The target was an amidohydrolase from Mesorhizobium.

Target sequence: MSNFVLIENGVVVQSDRTGDQPGGFTAAPEEVCPGYLFDGQIFTAPDPSPPERPMVPKSVVQARIIEAGKMPDAYAALTQNAVYFARWFAPDRPEVYCDDPDAIQLVTALGLDPNAILAPA

Starting minibinder sequence: NNPEEERKRRIREIGEEANETIVELIGRALEARDSGEISPSEFIREVEKLQKYYAAIMKPLYPSPEAAERILEELRRAFA

The two are predicted to dock like this:
């Protein structure tokens, strides 16, 4: 199959597989797509994208804190600020990132392991 | 069978029910604010009431889950 690509500043920015070579396009192996690098001789796949940031339900986090016996300490942190309290319990945001800095700080202050408490469900 | 495990289960259930109730009530308050039914300052005062109930439930949760449950029932009644 024919694959023709447009290269700008050493990066493939467009591919054309319709049959005829467009002006300014270079013939390329079939696997080459936008994002590939070209050094004048060789096409190289880009580094893979970073993984997605995992999330965990807030209800699961709360259940883990309750089972650890730390909920009385946690409520003190949750009730210091009305805005944070409302955001934590807001029904339209039922999850928190497992790497959320505020959640890690809370769990660590409770003497619990963030890797265990904030682990994905 | 195991009284200590039954107690832990009871504490977990009351704590989870309290958390779910707060989520529901925060949701109602957010909807009321977003519709203009209450002002932003009225919304904050509602959240502060909920904070007080939450603290009042969680403080006795481990030593007296029955007391925590009664306050949770009072919260549900007050905001029914």
């Amino acid at each position: 199959m024919s694959n023709f690509v447009l290269i700008e500043n050493g990066v493939v920015v467009q591919s054309d597989r319709t049959g005829d070579q467009p002006g300014g396009f270079t013939a390329a192996p079939e696997e080459v797509c936008p994002g590939y690098l070209f050094d004048g001789q060789i096409f190289t796949a880009p580094d893979p994208s970073p993984p997605e940031r995992p999330m965990v339900p807030k209800s699961v986090v709360q259940a883990r804190i309750i089972e650890a016996g730390k909920m009385p300490d946690a409520y003190a942190a949750l009730t210091q600020n009305a805005v944070y309290f409302a955001r934590w319990f807001a029904p339209d945001r039922p999850e928190v990132y497992c790497d959320d800095p505020d959640a890690i700080q809370l769990v660590t202050a409770l003497g619990l392991d963030p890797n265990a408490i904030l682990a994905p469900a | 069978n195991n009284p200590e495990e039954e107690r832990k289960r009871r504490i977990r259930e009351i704590g989870e029910e309290a958390n779910e109730t707060i989520v529901e009530l925060i949701g109602r308050a957010l909807e009321a604010r977003d519709s203009g039914e209450i002002s932003p300052s009225e919304f904050i005062r509602e959240v502060e009431k909920l904070q007080k109930y939450y603290a009042a439930i969680m403080k006795p949760l481990y030593p007296s889950p029955e007391a925590a449950e009664r306050i949770l029932e009072e919260l549900r009644r007050a905001f029914a």

Nothing was tested at the bench, and all structures and effects on binding described here were predictions of a model.

The first variant combined two swaps in the binder, p.Ile26Phe and p.Leu50Ala. Ile26, in helix 1, had rested against the target's Phe85, Ala86 and Phe89, while Leu50, in helix 2, had only grazed Phe85. When the pair was modeled, the complex was greatly destabilized. No reliable binding arrangement emerged. A rigid ring may have crowded the target's phenylalanines, or shortening Leu50 may have undermined the binder's own packing. The starting design remained the template, the best design so far and the basis for the next variant.

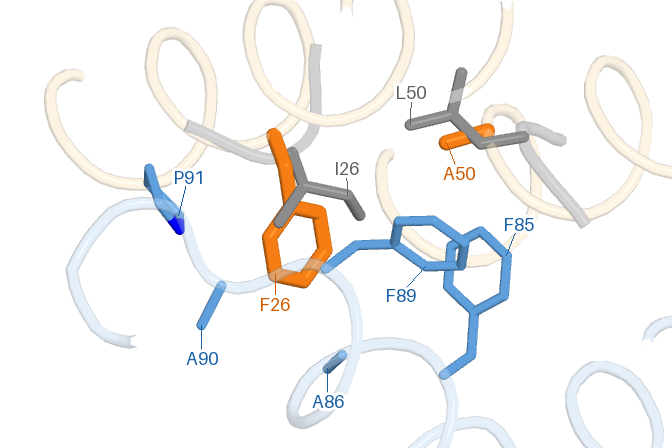
The p.Ile26Phe and p.Leu50Ala swaps near the target's Phe85, Ala86 and Phe89, with old side chains in gray, new ones in orange and target residues in blue. Each close-up shows one of several predicted models, with close polar atoms joined by dashes; the text goes by what most predictions agree on, which may be fewer bonds.

The p.Gly27Val swap added a side chain in helix 1, where glycine had lain just within reach of the target's Pro91. The variant's predicted affinity decreased sharply. The model could not place the binder with confidence, perhaps because a branched side chain did not fit so close to the proline.

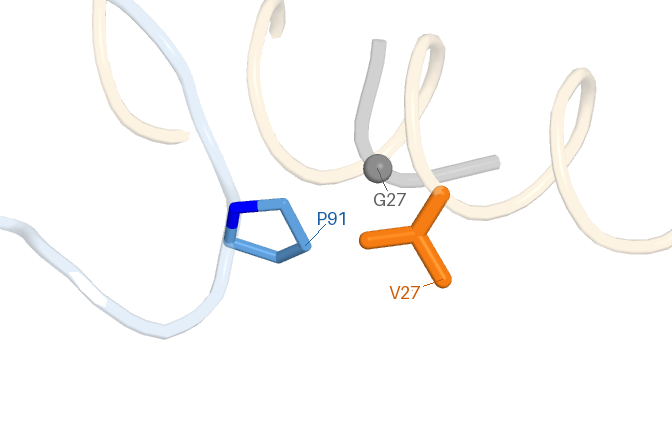
The p.Gly27Val swap beside the target's Pro91.

The p.Lys8Met swap replaced a lysine early in helix 1 that had made no lasting contact with the target. It likely made the binder tighter than the template. Met8 lay against the target's Ile66 and Glu67, and the binder's Ile44 picked up Ala82, although its Gln51 lost a hydrogen bond to the backbone of the target's Thr79. An uncharged, flexible chain plausibly covered the hydrophobic Ile66 better than lysine could. This variant became the template.

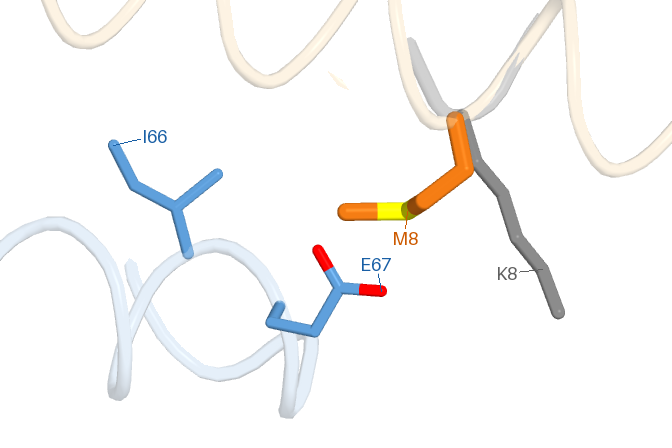
The p.Lys8Met swap with the target's Ile66 and Glu67.

In helix 2, p.Ala55Ile enlarged a residue that had sat against the target's Tyr75. Set against the template, the variant was predicted to bind far more weakly. Ile55 reached Thr79 as well as Tyr75, and some contacts formed elsewhere, but the binder's Leu30 and Phe43 parted from the target's Ala90 and Ala86. A side chain that branches next to the backbone may have tilted the binder away from that end of the site.

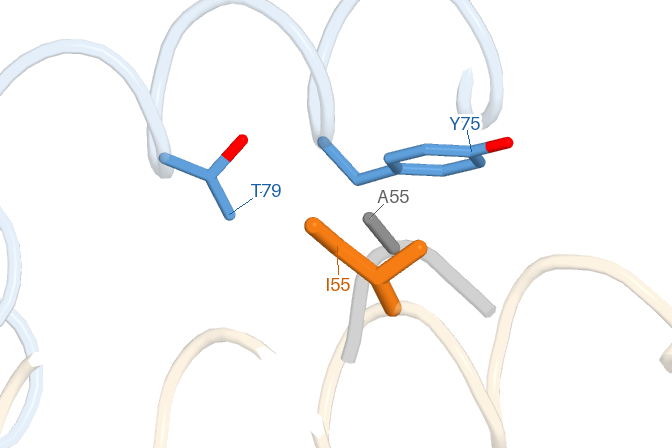
The p.Ala55Ile swap with the target's Tyr75 and Thr79.

The next variant carried p.Met58Tyr and p.Tyr62Phe. Met58 had contacted the target's Met71 and Tyr75. Tyr62, in the loop after helix 2, had touched the target's Gly69 and Pro72 and hydrogen-bonded to the backbone of Ile66. When these swaps were modeled, the complex was strongly destabilized. Tyr58 kept the methionine's partners, but Phe62 retained only Gly69, and the binder's Met8 slipped off Ile66. Removing the hydroxyl probably cost an anchor, though added bulk at position 58 could also have contributed.

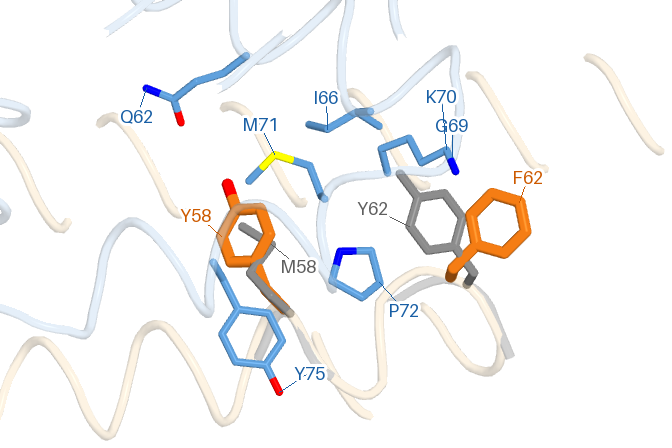
The p.Met58Tyr and p.Tyr62Phe swaps near the target's Ile66, Gly69, Met71, Pro72 and Tyr75.

With p.Ala55Glu, an acidic residue replaced the alanine facing the target's Tyr75. The variant's predicted affinity was roughly maintained. Glu55 still touched Tyr75, and the binder's Gln51 regained its bond to the target's Thr79. Size alone therefore seemed not to explain the isoleucine result, since glutamate is also large but can bend toward solvent. The template was kept.

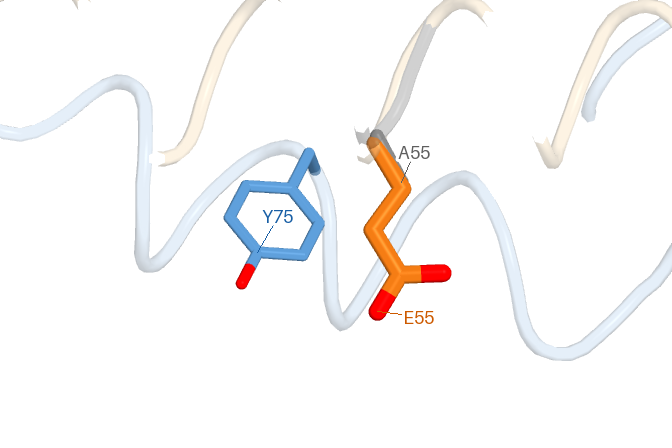
The p.Ala55Glu swap beside the target's Tyr75.

Two helix 2 swaps, p.Gln51His and p.Tyr54Trp, came together. Gln51 had touched the target's Thr79, Ala82 and Phe85 and hydrogen-bonded to the backbone of Asn81, while Tyr54 had nestled among Met71, Tyr75, Phe85 and Phe89. The pair likely made the binder much looser than the template. No trustworthy pose was found. Tryptophan may have overfilled the hydrophobic pocket, or histidine may have fitted poorly, and the two effects could not be separated.

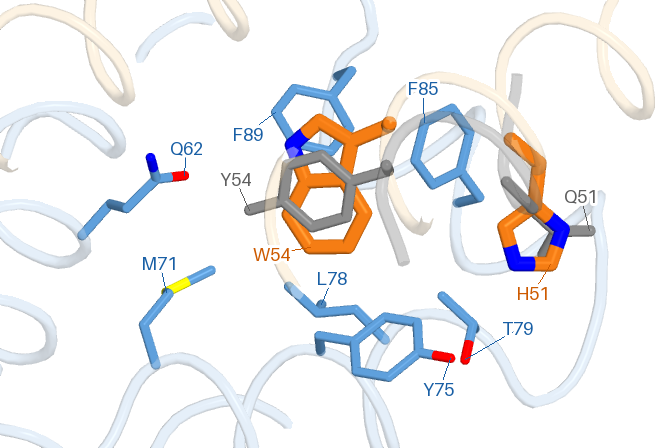
The p.Gln51His and p.Tyr54Trp swaps near the target's Met71, Tyr75, Thr79, Phe85 and Phe89.

The p.Gly15Glu swap altered a helix 1 glycine that had brushed the target's Ile66. Of variant and template, the variant was predicted to be much the weaker binder. Glu15 pressed on Ile66, while the binder's Tyr62 lost its hydrogen bond to that residue, its Asn19 lost packing against Gln62, and its Tyr54 left Met71. The glycine had probably allowed a close approach that a charged side chain obstructed.

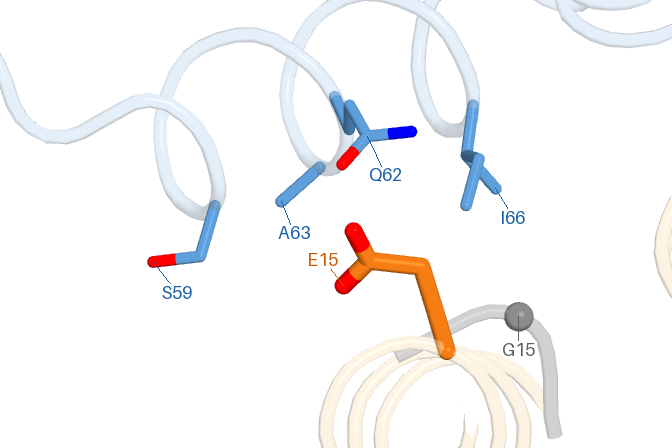
The p.Gly15Glu swap with the target's Ser59, Gln62, Ala63 and Ile66.

Another variant paired p.Ile26Met with p.Leu61Met. Ile26 had lain on the target's Phe85, Ala86 and Phe89, and the loop residue Leu61 had skimmed Met71. When both were modeled, the stability of the complex was essentially unaffected. Met26 preserved the isoleucine's contacts, and Met61 made no persistent ones. A pliable hydrophobic chain apparently served as well as isoleucine at position 26. Neither swap was retained.

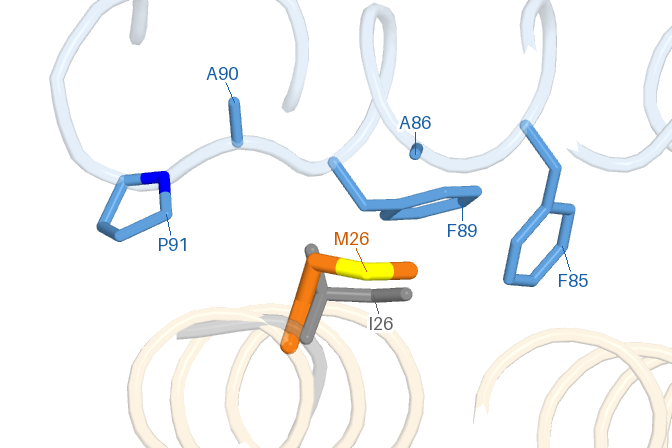
The p.Ile26Met swap with the target's Phe85, Ala86 and Phe89.

The p.Ile26Val swap shortened that same residue, and was accompanied by p.Gln51Met, which replaced the glutamine bonded to the backbone of the target's Asn81. The variant's computed affinity stayed about level. Val26 held the target's Ala86 and Phe89 but no longer reached Phe85. Met51 lay along Thr79, Asn81, Ala82 and Phe85 without the hydrogen bond, suggesting that the bond was dispensable or that packing compensated for it. The template was unchanged.

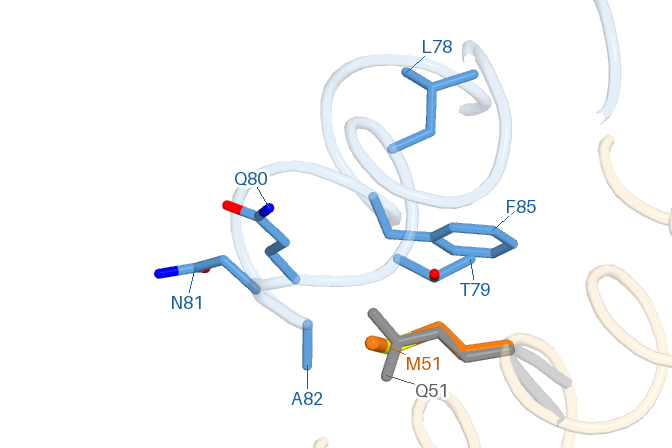
The p.Gln51Met swap with the target's Thr79, Asn81, Ala82 and Phe85.

The p.Gln51Met swap was then combined with p.Ile44Leu, so that both changes fell on helix 2 residues that had touched the target's Ala82. Together they likely made the binder far looser than the template. The model settled on no dependable complex. Because Met51 had been tolerated alongside Val26, suspicion fell on the altered branching of Leu44 or on this particular combination, but there were no contacts to show a cause.

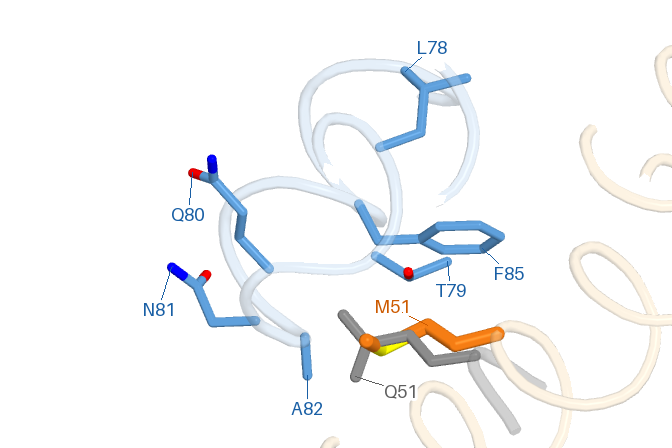
The p.Gln51Met swap near the target's Thr79, Ala82 and Phe85.

In helix 1, p.Gly15Phe was paired with p.Asn19Leu. Gly15 had sat close to the target's Ile66, and Asn19 had contacted Gln62 and Phe89, forming a hydrogen bond with the former. Compared with the template, this variant was expected to bind much more weakly. Its position on the target was left uncertain. Phenylalanine may have blocked the close approach at position 15, and leucine could not have supplied the asparagine's side-chain hydrogen bond.

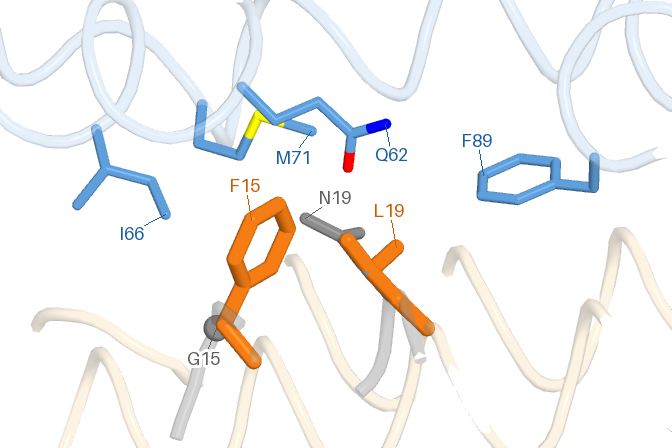
The p.Gly15Phe and p.Asn19Leu swaps near the target's Gln62, Ile66 and Phe89.

The following variant joined p.Asn19His to p.Ile26Val. Both original residues had touched the target's Phe89, with Asn19 also bonded to Gln62 and Ile26 also resting on Phe85 and Ala86. When the pair was modeled, the complex was greatly stabilized. His19 kept the asparagine's interactions and extended to the target's Lys58 and Ser59, while Val26 gave up Phe85. The binder's Tyr54 and the backbone of its Gly15 also formed hydrogen bonds to Gln62. Histidine, offering both a flat ring and polar atoms, plausibly organized this network, although its share was not isolated from that of valine. Both swaps entered the template.

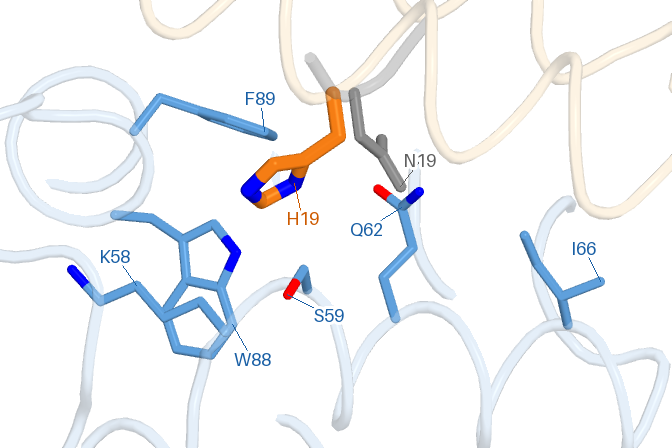
The p.Asn19His swap with the target's Lys58, Ser59, Gln62 and Phe89.

Next came p.Val26His and p.Ala55Leu. Val26 had contacted the target's Ala86 and Phe89, and Ala55 had contacted Tyr75. The variant's predicted affinity fell steeply. No credible docking arrangement remained. Either swap could have been responsible, since the variant recalled earlier setbacks with a ring at position 26 and with a branched hydrophobic residue at position 55.

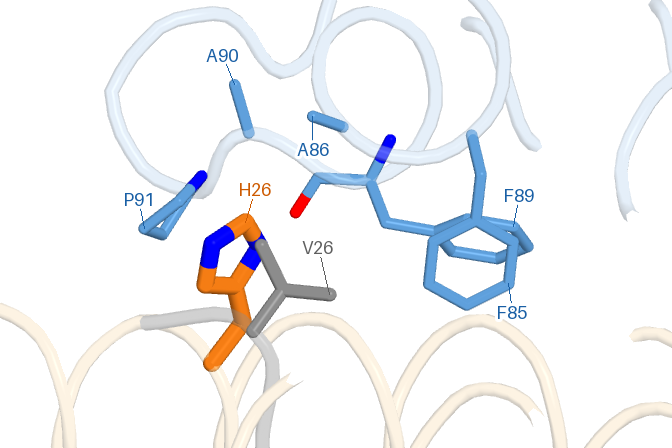
The p.Val26His swap near the target's Phe85, Ala86 and Phe89.

A further variant carried p.Leu30Lys and p.Tyr54Phe. Leu30 had touched the target's Ala90, while Tyr54 now hydrogen-bonded to Gln62 and lay among Met71, Tyr75, Leu78, Phe85 and Phe89. These swaps likely left the binder neither tighter nor looser than the template. Lys30 traded Ala90 for a salt bridge with the target's Asp92. Phe54 lost Gln62 and Leu78 but kept the rest of the pocket, and the binder's Ile44 left Ala82. The ring seemed to matter more than its hydroxyl, unless the salt bridge masked a loss. The template stood.

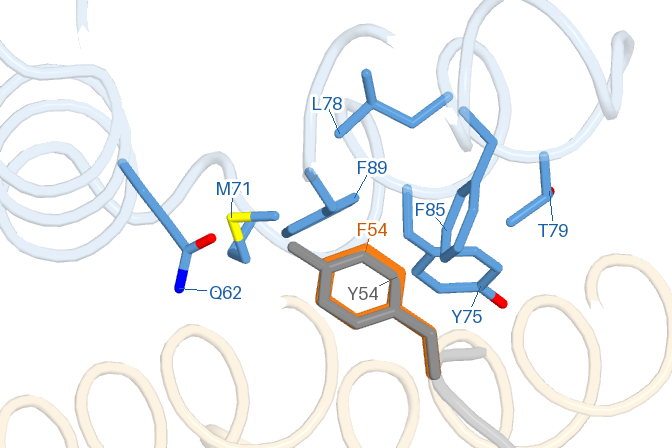
The p.Tyr54Phe swap with the target's Gln62, Met71, Tyr75, Leu78, Phe85 and Phe89.

The p.Lys59Phe and p.Tyr62Gln swaps flanked the end of helix 2. Lys59 had leaned on the target's Tyr75, and Tyr62 now spanned Ile66, Gly69, Met71 and Pro72, still bonded to the Ile66 backbone. Against the template, the variant was predicted to bind far more weakly. Phe59 stayed on Tyr75, and Gln62 of the binder kept the hydrogen bond but touched only Ile66. The bond apparently did not suffice without the ring's broad packing, though Phe59 may have shared the blame.

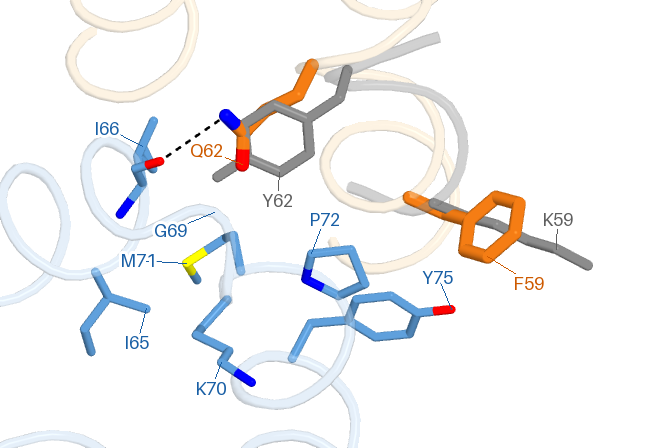
The p.Lys59Phe and p.Tyr62Gln swaps near the target's Ile66, Gly69, Met71, Pro72 and Tyr75.

Two polar residues were trimmed by p.Glu16Ala and p.Gln51Ala. Glu16 had been at the fringe of the target's Gln62. Gln51 had touched Thr79, Ala82 and Phe85 and, in this template, hydrogen-bonded to the backbone at Thr79 and Asn81. When the swaps were modeled, the complex was stabilized. Ala16 remained marginal, and Ala51 kept only its packing on Thr79 and Phe85, so the contacts did not explain the gain. Alanine's preference for helices, or a lower cost of burying polar groups, may have helped. Both swaps were carried into the template.

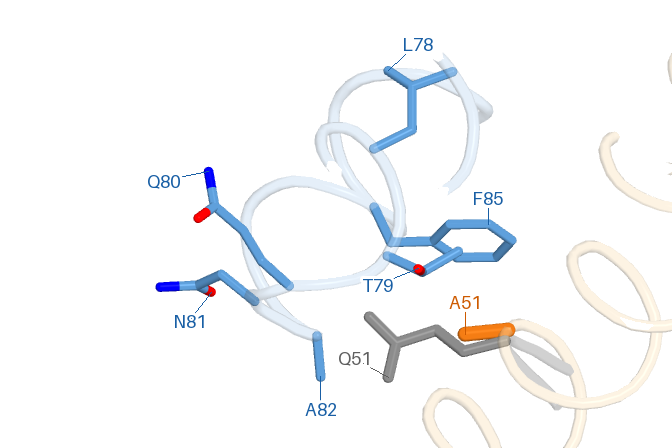
The p.Gln51Ala swap with the target's Thr79, Asn81, Ala82 and Phe85.

The p.Tyr62Leu swap, made alone, replaced the binder's loop tyrosine, which had bonded to the target's Ile66 backbone and covered Ile66, Gly69, Met71 and Pro72. The variant's predicted affinity decreased greatly. Leu62 touched only Gly69, and the binder's Met8 also lost Ile66. Taken with the phenylalanine and glutamine variants, this suggested that the position needed both a ring and a hydrogen bond donor. The swap was dropped.

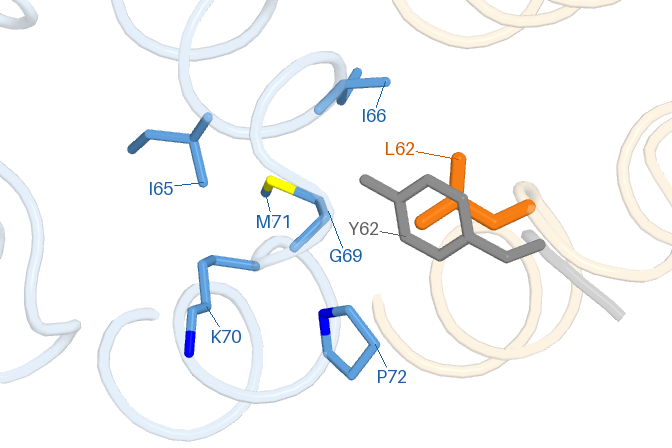
The p.Tyr62Leu swap with the target's Ile66, Gly69, Met71 and Pro72.

The p.His19Leu swap removed the histidine that had touched the target's Lys58, Ser59, Gln62 and Phe89 and hydrogen-bonded to Gln62. It likely made the binder much looser than the template. Leu19 kept most of the packing but lost Lys58 and the hydrogen bond. Hydrophobic bulk seemed a poor substitute for a polar partner to Gln62, and the template was retained.

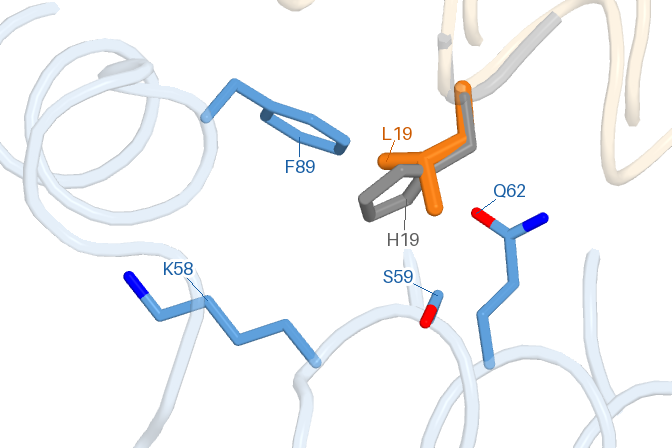
The p.His19Leu swap with the target's Lys58, Ser59, Gln62 and Phe89.

The best design overall carried p.Lys8Met, p.Glu16Ala, p.Asn19His, p.Ile26Val and p.Gln51Ala. It was predicted to bind far better than the starting design, through a confidently modeled interface.

Final sequence: NNPEEERMRRIREIGAEAHETIVELVGRALEARDSGEISPSEFIREVEKLAKYYAAIMKPLYPSPEAAERILEELRRAFA

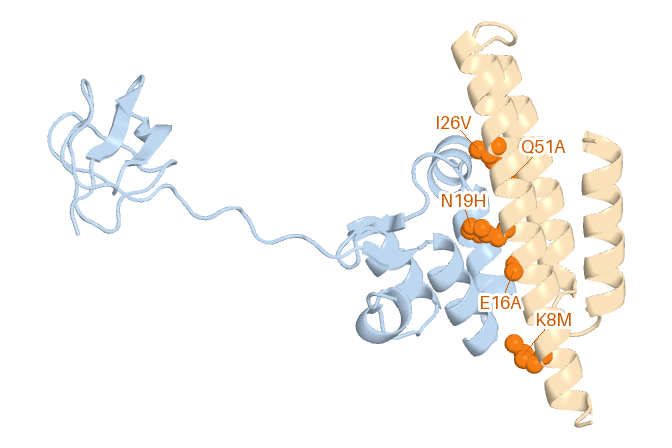
The whole final complex, with the target in pale blue, the binder in pale orange and the side chains that differ from the start as orange spheres.

For this target, the predictions favored broad hydrophobic packing secured by a few well-placed polar groups. The binder's Ile22, Val23, Val26 and Val47 covered the patch around the target's Phe85, Ala86 and Phe89, with a nonaromatic hydrophobic residue preferred at position 26. Tyrosine or phenylalanine at binder position 54, beside Met58, sat against the target's Met71 and Tyr75. The target's Gln62 was best served by histidine at position 19, with glycine at 15 permitting a close approach. Around the target's Ile66, the model favored tyrosine at 62 for both ring and hydroxyl, and methionine at 8, while the binder's Arg12 formed a salt bridge with Glu67. Position 51 did not appear to need its hydrogen bonds, and alanine there was part of the best design.

The predictions argued against replacing the binder's Gly15, Gly27 or Tyr62, and against leucine at 19 or isoleucine at 55. Rings at 26 or 51, tryptophan at 54 and leucine at 44 or 55 were also suspect, though each was seen only alongside another swap. Charge was tolerated at positions 30 and 55 without a predicted gain.